# Fitting a minibinder to a dinitrogenase iron-molybdenum cofactor biosynthesis domain

The chemical problem at this site is a surface of mixed character. A helix and the neighbouring strands expose leucine, valine and alanine, which offer nonpolar contact, while acidic side chains lie close by and prefer water or a positive charge. A binder has to accommodate both.

The target is a dinitrogenase iron-molybdenum cofactor biosynthesis domain-containing protein from Thermodesulfobacteriota, and the binder is a 68-residue helical miniprotein. All structures and outcomes here come from a prediction model, and real binding may differ.

Target sequence: MKIAVPIEGEMIAEHFGHAPQFAIYTVEGDTLKKELLVPPPHEPGVIPQWLSSLGVDCILCGMLGHRAVAFFEEFGIKIVSGVPPMPADEAVAQFLAGTLRVTPRFCGGGHGHGCGGHGHRL

Starting binder sequence: SELRRTILRVFREAAESYPEDSPAGRRFKRIVRAGGADEAEYRRFFREHLELVREMRARGELPEPPIQ

Folding the sequences together gives this model.
């Protein structure tokens, strides 16, 4: 299983499209490995396609725009949005431990316009 | 490594959130006390914890992952 996290330094970047790096965590049986990669330019669908080509199963992030959600869904990448500001290593550890708490937010995602007001969409 | 230290700390904290008298709580605490010193112990701790999380979810004892 591969988990992608957009990062700025050690911290989760709020918006994946402007993150200087991604941390890719690979869970294989009894091991967890972390790679730091520089993403391609932020253009529509480019980063989601790149993550798909790496075999990423899931993205952990802050907020996602409606268009980004559509691309991740097209590539079969599972979305964990609304992750609070925290170190990426800690977010992934909490996700794996079953203790990560989020407030998912998807702009425009099913109740017309407006971001951040509609609660969980998980 | 820093990632290993983070995993050990967070998994230890997760184990403390389980009821002390539950089978899961006792198993997590045993795993935490035994693990972390060498690579083989850490890898066993990591695998066993993930398997236990899956089992607890299957029994409705942990919430589902926050996946869309």
């Amino acid at each position: 299983m591969k988990i992608a996290v957009p990062i700025e330094g050690e911290m989760i970047a709020e918006h994946f499209g402007h993150a200087p790096q991604f941390a890719i965590y690979t869970v294989e049986g009894d091991t967890l490995k972390k790679e730091l990669l520089v993403p391609p330019p932020h253009e529509p669908g480019v980063i989601p396609q790149w993550l798909s080509s790496l075999g990423v199963d899931c993205i952990l992030c802050g907020m996602l725009g409606h268009r980004a959600v559509a691309f991740f869904e097209e590539f079969g990448i599972k979305i964990v949005s609304g992750v609070p500001p925290m170190p990426a290593d800690e977010a992934v550890a909490q996700f794996l431990a079953g203790t990560l708490r989020v407030t998912p937010r998807f702009c425009g995602g099913g109740h017309g316009h407006g971001c951040g007001g509609h609660g969980h969409r998980l | 490594s820093e990632l290993r230290r983070t995993i050990l700390r967070v998994f230890r904290e997760a184990a403390e959130s389980y009821p002390e008298d539950s089978p899961a709580g006792r198993r997590f605490k045993r795993i935490v006390r035994a693990g972390g010193a060498d690579e083989a112990e850490y890898r066993r701790f990591f695998r066993e914890h993930l398997e236990l999380v899956r089992e607890m979810r299957a029994r409705g004892e942990l919430p589902e992952p926050p996946i869309q």

At the start, the binder's first helix lies along the target helix running from Asp89 to Ala97. Its third helix covers the target's Val27, Asp30, Thr31, Leu32 and Leu96, and its tail reaches the target's Phe95, Lys78 and Ile79. Every mutation is in the binder, and each variant is made from and compared with the running best, initially the starting design.

## Variant 1: position 7

Mutating isoleucine 7 to tryptophan makes predicted affinity much lower. In the first helix, Ile7 rests against the target's Leu32 and Ala93. The indole keeps both and reaches the target's Leu96, but the binder's Phe46 loses that same leucine, and its Gln68 loses a backbone hydrogen bond to the target's Ile79. The larger ring probably crowds a space already filled.

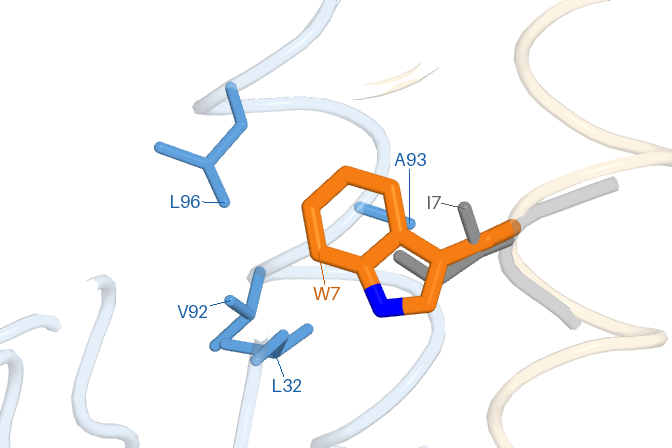
Isoleucine 7 to tryptophan, with the old side chain gray, the new one orange, and the target's Leu32, Val92, Ala93 and Leu96 blue. In every panel, a dashed line is a polar contact in that particular model; the text goes by what most predictions agree on, which may be fewer bonds.

## Variant 2: position 67

With isoleucine 67 to glutamine, predicted affinity is lower. This tail isoleucine lies against the target's Lys78, whereas glutamine finds no lasting partner, and neighbouring Gln68 loses its backbone bond to the target's Ile79. A nonpolar side chain may help hold the tail against that strand.

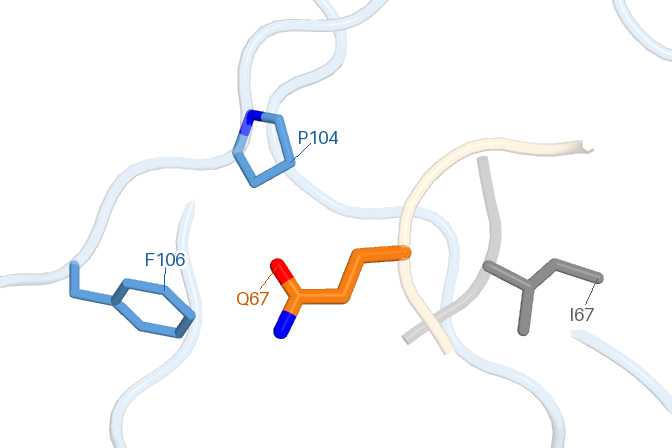
Isoleucine 67 to glutamine near the target's Pro104 and Phe106, with the old binder superposed on the new pose.

## Variant 3: position 2

Glutamate 2 to proline leaves predicted affinity essentially unchanged. The mutation removes a negative charge at the start of the first helix, near the target's Glu10, and proline makes no stable contact. Repulsion between such exposed groups may cost little. The starting design remains the running best.

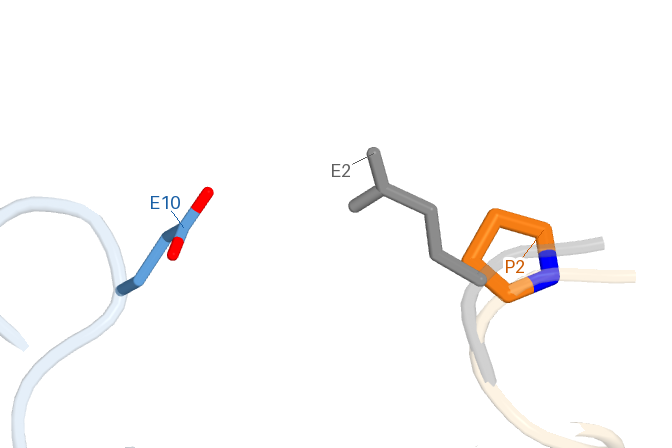
Glutamate 2 to proline, shown with the target's Glu10.

## Variant 4: positions 3, 9 and 50

Together, leucine 3 to phenylalanine, arginine 9 to glutamine and leucine 50 to isoleucine give a much lower predicted affinity. Phe3 adds the target's Tyr25 to the leucine's partners, Leu32 and Asp89, and Ile50 stays on the target's Leu96. Neutral Gln9, however, gives up the salt bridge to the target's Glu90. That is a plausible cost, but the binder also shifts, and the mutations cannot be judged separately.

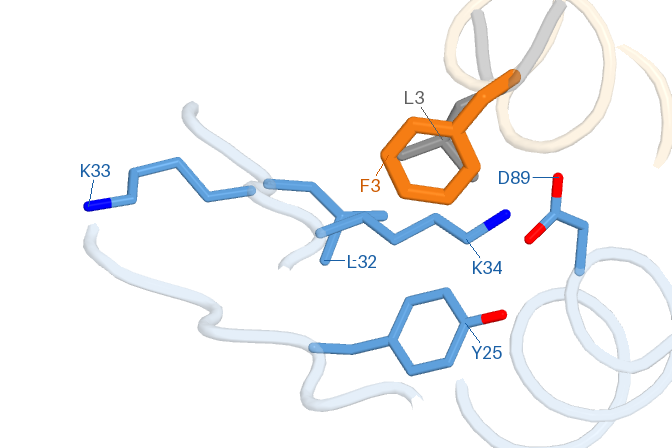
Leucine 3 to phenylalanine among the target's Tyr25, Leu32, Lys34 and Asp89.

## Variant 5: position 42

For tyrosine 42 to phenylalanine, predicted affinity is higher, and this variant becomes the running best. Neither ring makes steady contact from this third-helix position, so removing the hydroxyl presumably acts indirectly. The binder resettles, bringing its Leu3 to the target's Tyr25, its Phe28 to Ala97 and its His49 to the Leu96 backbone. Those contacts also appear in variant 3 without benefit, so they do not explain the gain.

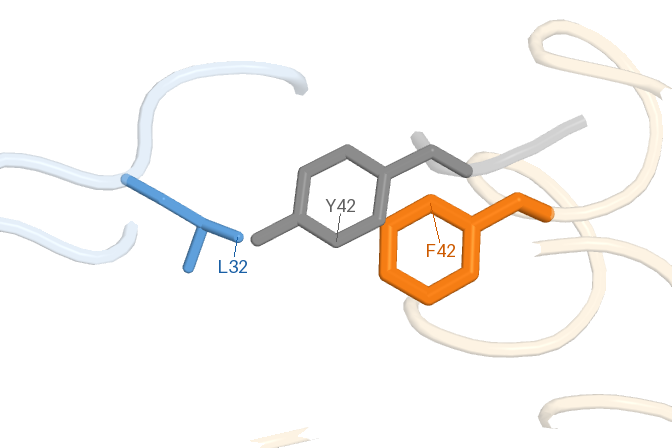
Tyrosine 42 to phenylalanine near the target's Leu32, with the old binder superposed on the new pose.

## Variant 6: position 11

Predicted affinity is lower after mutating phenylalanine 11 to tryptophan. From the first helix, Phe11 covers the target's Leu96 and Ala97. Tryptophan keeps Ala97 and hydrogen-bonds to the target's Ala93 backbone, but it leaves Leu96 and the binder moves. The new bond apparently cannot make up for the smaller ring's fit.

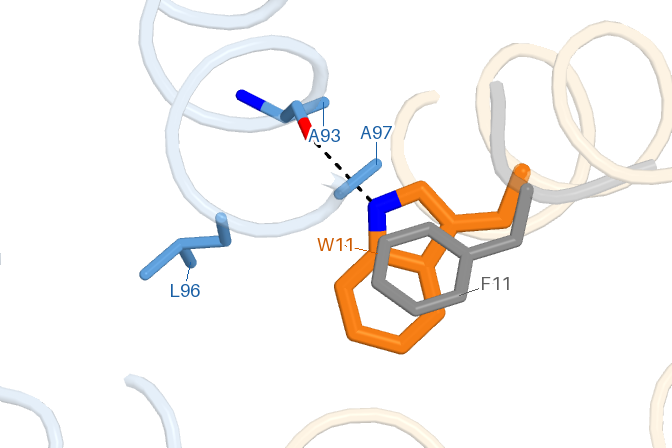
Phenylalanine 11 to tryptophan beside the target's Ala93, Leu96 and Ala97.

## Variant 7: positions 2, 28 and 49

Combining glutamate 2 to alanine, phenylalanine 28 to methionine and histidine 49 to phenylalanine makes predicted affinity higher, and all three are carried forward. Position 2 stays clear of the target, and Met28, in the second helix, gives up the target's Ala97. In the third helix, Phe49 still touches Ala97 but cannot make histidine's hydrogen bonds to the target's Leu96 and Ala97 backbone.

As the pose adjusts, the binder's Phe11 gains the target's Ala93, and its Glu13 moves away from the like charge of Glu90. Better nonpolar packing may outweigh the lost bonds, though no single mutation can take the credit.

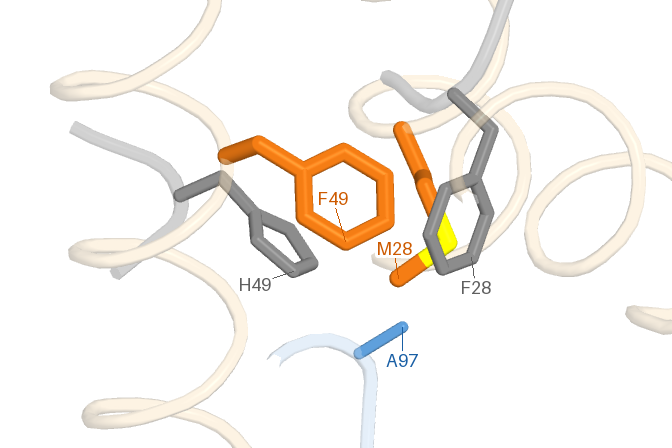
Histidine 49 to phenylalanine and phenylalanine 28 to methionine around the target's Ala97, with the old binder superposed on the new pose.

## Variant 8: positions 9, 47 and 65

Arginine 9 to tyrosine, arginine 47 to methionine and proline 65 to isoleucine leave predicted affinity far lower. Replacing the arginines removes the salt bridges to the target's Glu90 and Asp30, although Met47 still touches Asp30. In the tail, Ile65 loses proline's contact with the target's Phe95, and Gln68 again loses its backbone bond. Either the missing charges or a looser tail could be responsible.

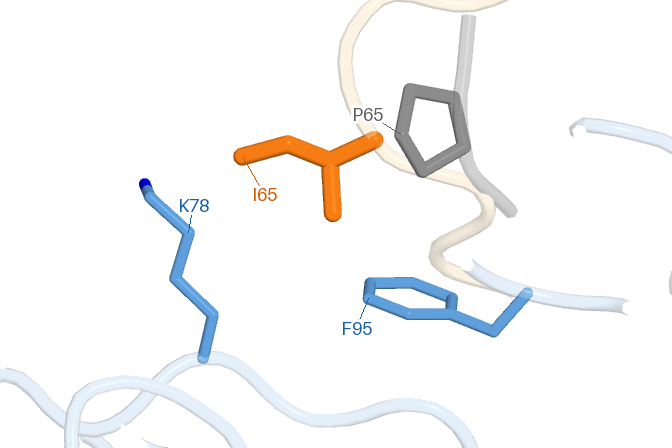
Proline 65 to isoleucine, with the target's Lys78 and Phe95.

## Variant 9: position 46

When the mutation is phenylalanine 46 to threonine, predicted affinity is lower. The ring reaches from the third helix across the target's Val27, Asp30, Thr31, Leu32 and Leu96, and threonine holds on to none of them. It is probably too short to span this patch, and new tail contacts with the target's Val80 and Phe106 do not compensate.

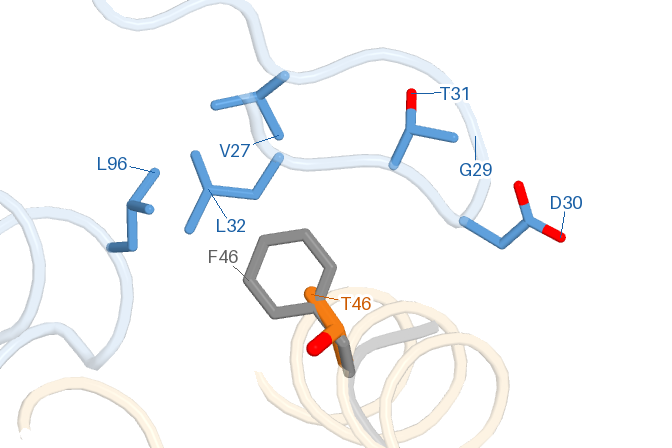
Phenylalanine 46 to threonine facing the target's Val27, Asp30, Thr31, Leu32 and Leu96.

## Variant 10: position 43

Arginine 43 to tyrosine results in lower predicted affinity. This third-helix arginine forms a salt bridge with the target's Asp30. Tyrosine lies along the target's Asp30, Thr31 and Leu32 and hydrogen-bonds to the Leu32 backbone, while the binder's Ile7 loses Leu32. The charge pair and the existing packing seem to be worth more than the ring's broader footprint.

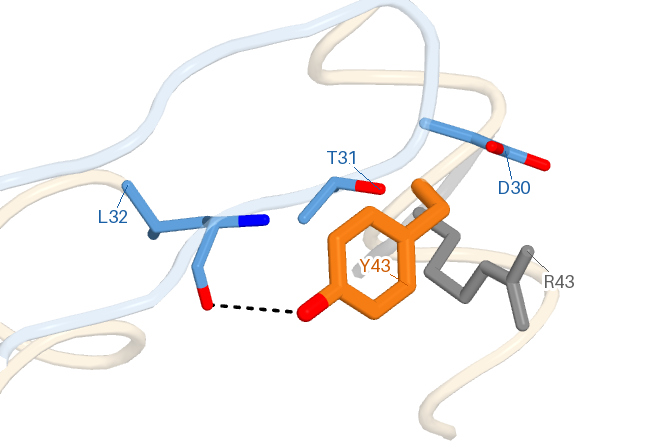
Arginine 43 to tyrosine alongside the target's Asp30, Thr31 and Leu32.

## Variant 11: positions 6, 49 and 67

With threonine 6 to leucine, phenylalanine 49 to tyrosine and isoleucine 67 to serine, predicted affinity is much lower. Leu6 keeps the target's Asp89 but loses Glu90, and Tyr49 remains on the target's Ala97. Ser67 leaves the target's Lys78 and only grazes Ile79. This echoes the polar substitution in variant 2, though the other mutations may contribute.

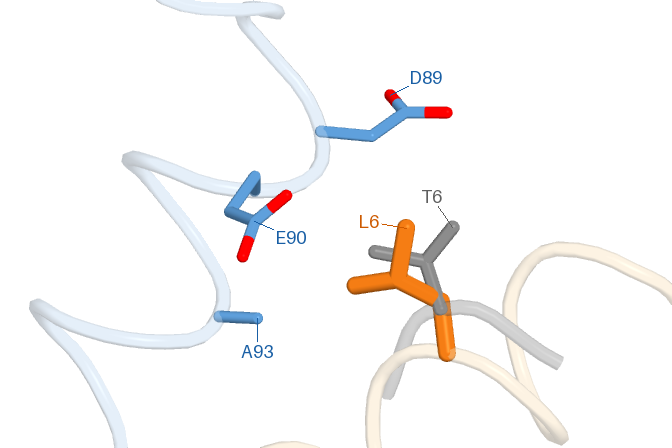
Threonine 6 to leucine next to the target's Asp89, Glu90 and Ala93.

## Variant 12: position 11

Predicted affinity is far lower for phenylalanine 11 to glutamate. Where the ring sits against the target's Ala93, Leu96 and Ala97, glutamate hardly reaches them. The likely penalty is twofold: nonpolar packing disappears, and a carboxylate faces side chains that cannot balance its charge.

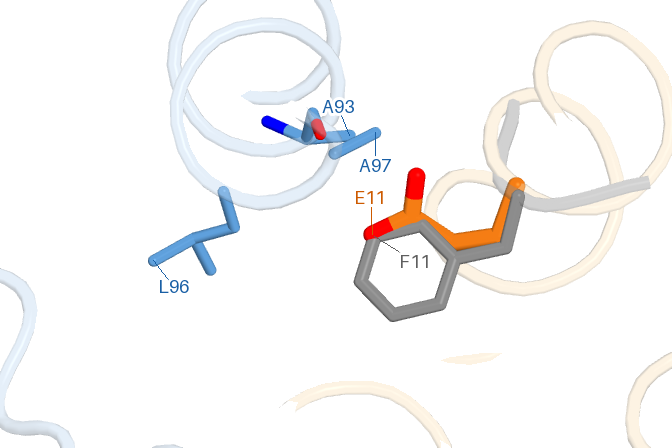
Phenylalanine 11 to glutamate opposite the target's Ala93, Leu96 and Ala97.

## Variant 13: positions 46, 53 and 62

The combination of phenylalanine 46 to glycine, valine 53 to phenylalanine and leucine 62 to glutamine has a much lower predicted affinity. Gly46 abandons the ring's broad patch. Phe53 trades the target's Ala97 for Met1, Phe95 and Leu96, and Gln62 hydrogen-bonds to the target's Phe95 backbone. The binder shifts and its Arg43 loses its salt bridge. Given variant 9, the missing ring probably explains part of the drop.

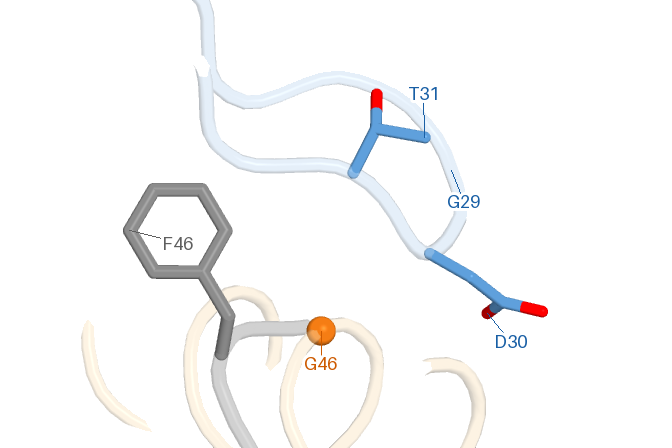
Phenylalanine 46 to glycine by the target's Gly29, Asp30 and Thr31, with the old binder superposed on the new pose.

## Variant 14: positions 11, 47 and 68

After phenylalanine 11 to tyrosine, arginine 47 to glycine and glutamine 68 to glutamate, predicted affinity is much lower. Tyr11 keeps the target's Ala93 and Ala97 but, like the earlier replacements here, stops packing against Leu96. Gly47 loses the salt bridge to the target's Asp30, and Glu68 loses the backbone bond to Ile79. Separate parts of the interface suffer at once, so the cost cannot be apportioned.

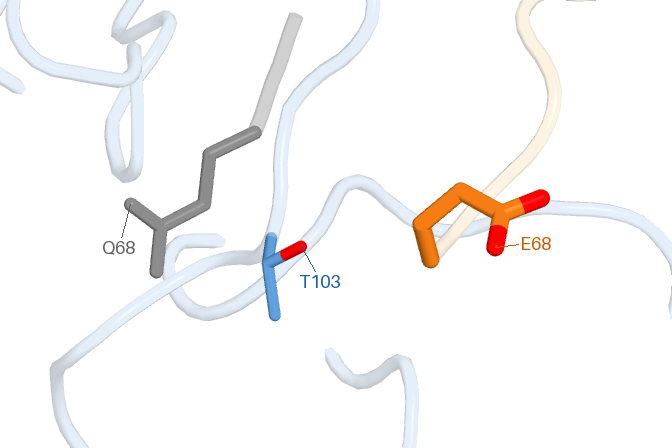
Glutamine 68 to glutamate near the target's Thr103, with the old binder superposed on the new pose.

## Variant 15: position 62

Mutating leucine 62 to tyrosine makes predicted affinity higher, giving a new running best. From the loop after the third helix, leucine only brushes the target's Ala97 and Gly98. Tyrosine packs against Ala97 and hydrogen-bonds to its backbone, while the binder's Gln68 gains the target's Val80 and Phe106. Helix ends expose carbonyls, so a ring bearing a hydrogen-bond donor plausibly suits this spot.

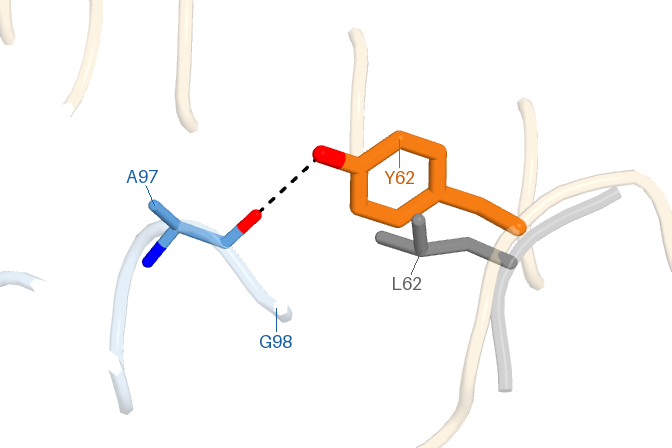
Leucine 62 to tyrosine at the target's Ala97 and Gly98.

## Variant 16: position 62

With tyrosine 62 to arginine, predicted affinity is far lower. Arginine preserves the hydrogen bond to the target's Ala97 backbone but lies against Gly98 instead of Ala97. Further along the tail, Pro66 loses the target's Phe95 and Gln68 loses Val80. The bond alone appears insufficient, which suggests that tyrosine's ring matters for seating the loop.

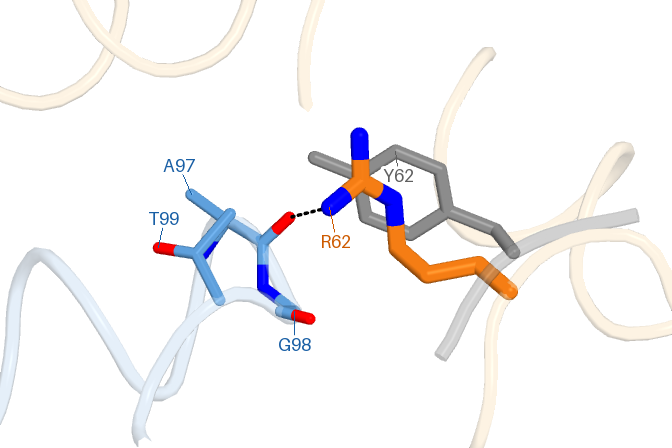
Tyrosine 62 to arginine near the target's Ala97, Gly98 and Thr99, with the old binder superposed on the new pose.

## Variant 17: position 14

Alanine 14 to leucine gives a lower predicted affinity. In the first helix, the alanine is just within reach of the target's Ala97 and Thr99. Leucine makes firmer contact with Thr99, but the binder's Phe49 comes off Ala97. Extra bulk at this edge may disturb more useful packing nearby.

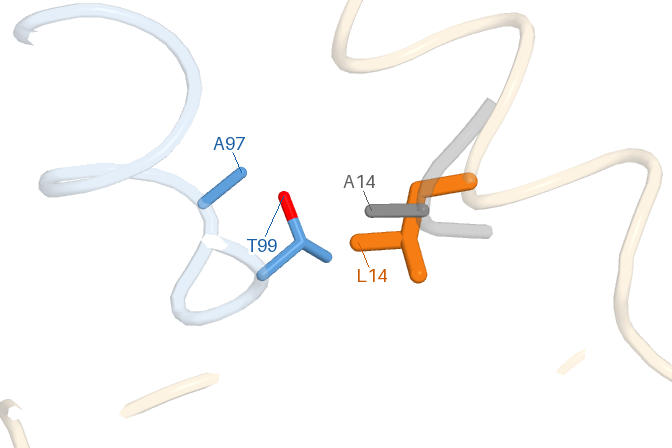
Alanine 14 to leucine beside the target's Ala97 and Thr99.

## Variant 18: positions 3, 49 and 67

For leucine 3 to arginine, phenylalanine 49 to tyrosine and isoleucine 67 to leucine, predicted affinity is lower. Arg3 gains a salt bridge to the target's Asp89, but it gives up Tyr25 and Leu32 and approaches the positive Lys34. Tyr49 scarcely touches the target's Ala97, while Leu67 keeps Lys78. Lost nonpolar contact may outweigh the new charge pair, although no mutation is isolated.

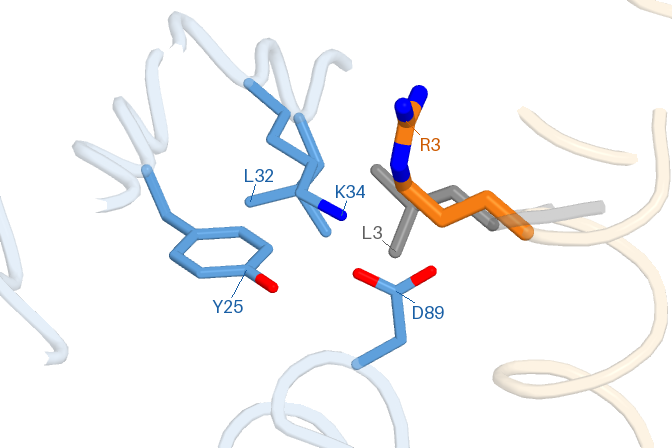
Leucine 3 to arginine among the target's Tyr25, Leu32, Lys34 and Asp89.

## What this target wants from a binder

The best design overall is variant 15, which carries Ala2, Met28, Phe42, Phe49 and Tyr62. Its predicted affinity is much higher than the starting design's, and its interface is modelled with confidence.

Final binder sequence: SALRRTILRVFREAAESYPEDSPAGRRMKRIVRAGGADEAEFRRFFREFLELVREMRARGEYPEPPIQ

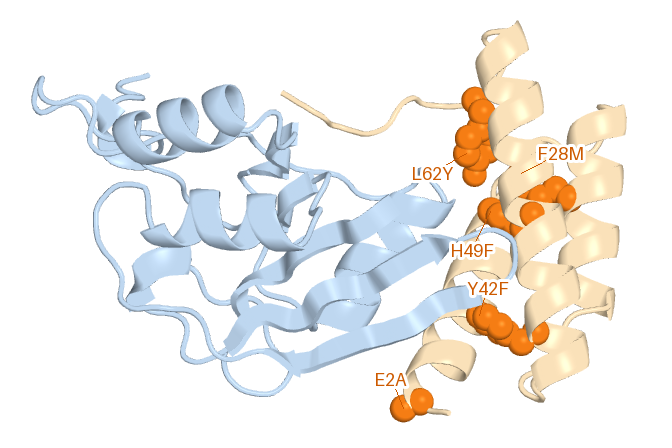
The final complex, with the target pale blue, the binder pale orange, and side chains that differ from the start as orange spheres.

The predictions favor closely fitted nonpolar side chains over the target's Leu32, Ala93, Leu96 and Ala97. On the binder, that means isoleucine at 7 and phenylalanine at 11 and 46, supported by Leu3, Val10, Phe49 and Leu50. Phenylalanine is also preferred to tyrosine at 42, for reasons the contacts leave open.

At the acidic rim, they favor arginine at binder position 43, paired with the target's Asp30. Arg9, opposite the target's Glu90, and Arg47, beside Asp30, look worth keeping too, though they are only replaced in combinations. In the binder's tail, the preference is for tyrosine at 62 against the target's Ala97 and a nonpolar residue at 67 against Lys78, with the prolines resting on Phe95 and Gln68 paired with the Ile79 backbone.

The predictions argue against tryptophan at binder positions 7 and 11, leucine at 14, small residues at 46, a charge at 11 or 62, and polar residues at 67. Here a new hydrogen bond or salt bridge is seldom expected to repay the loss of well-fitted packing.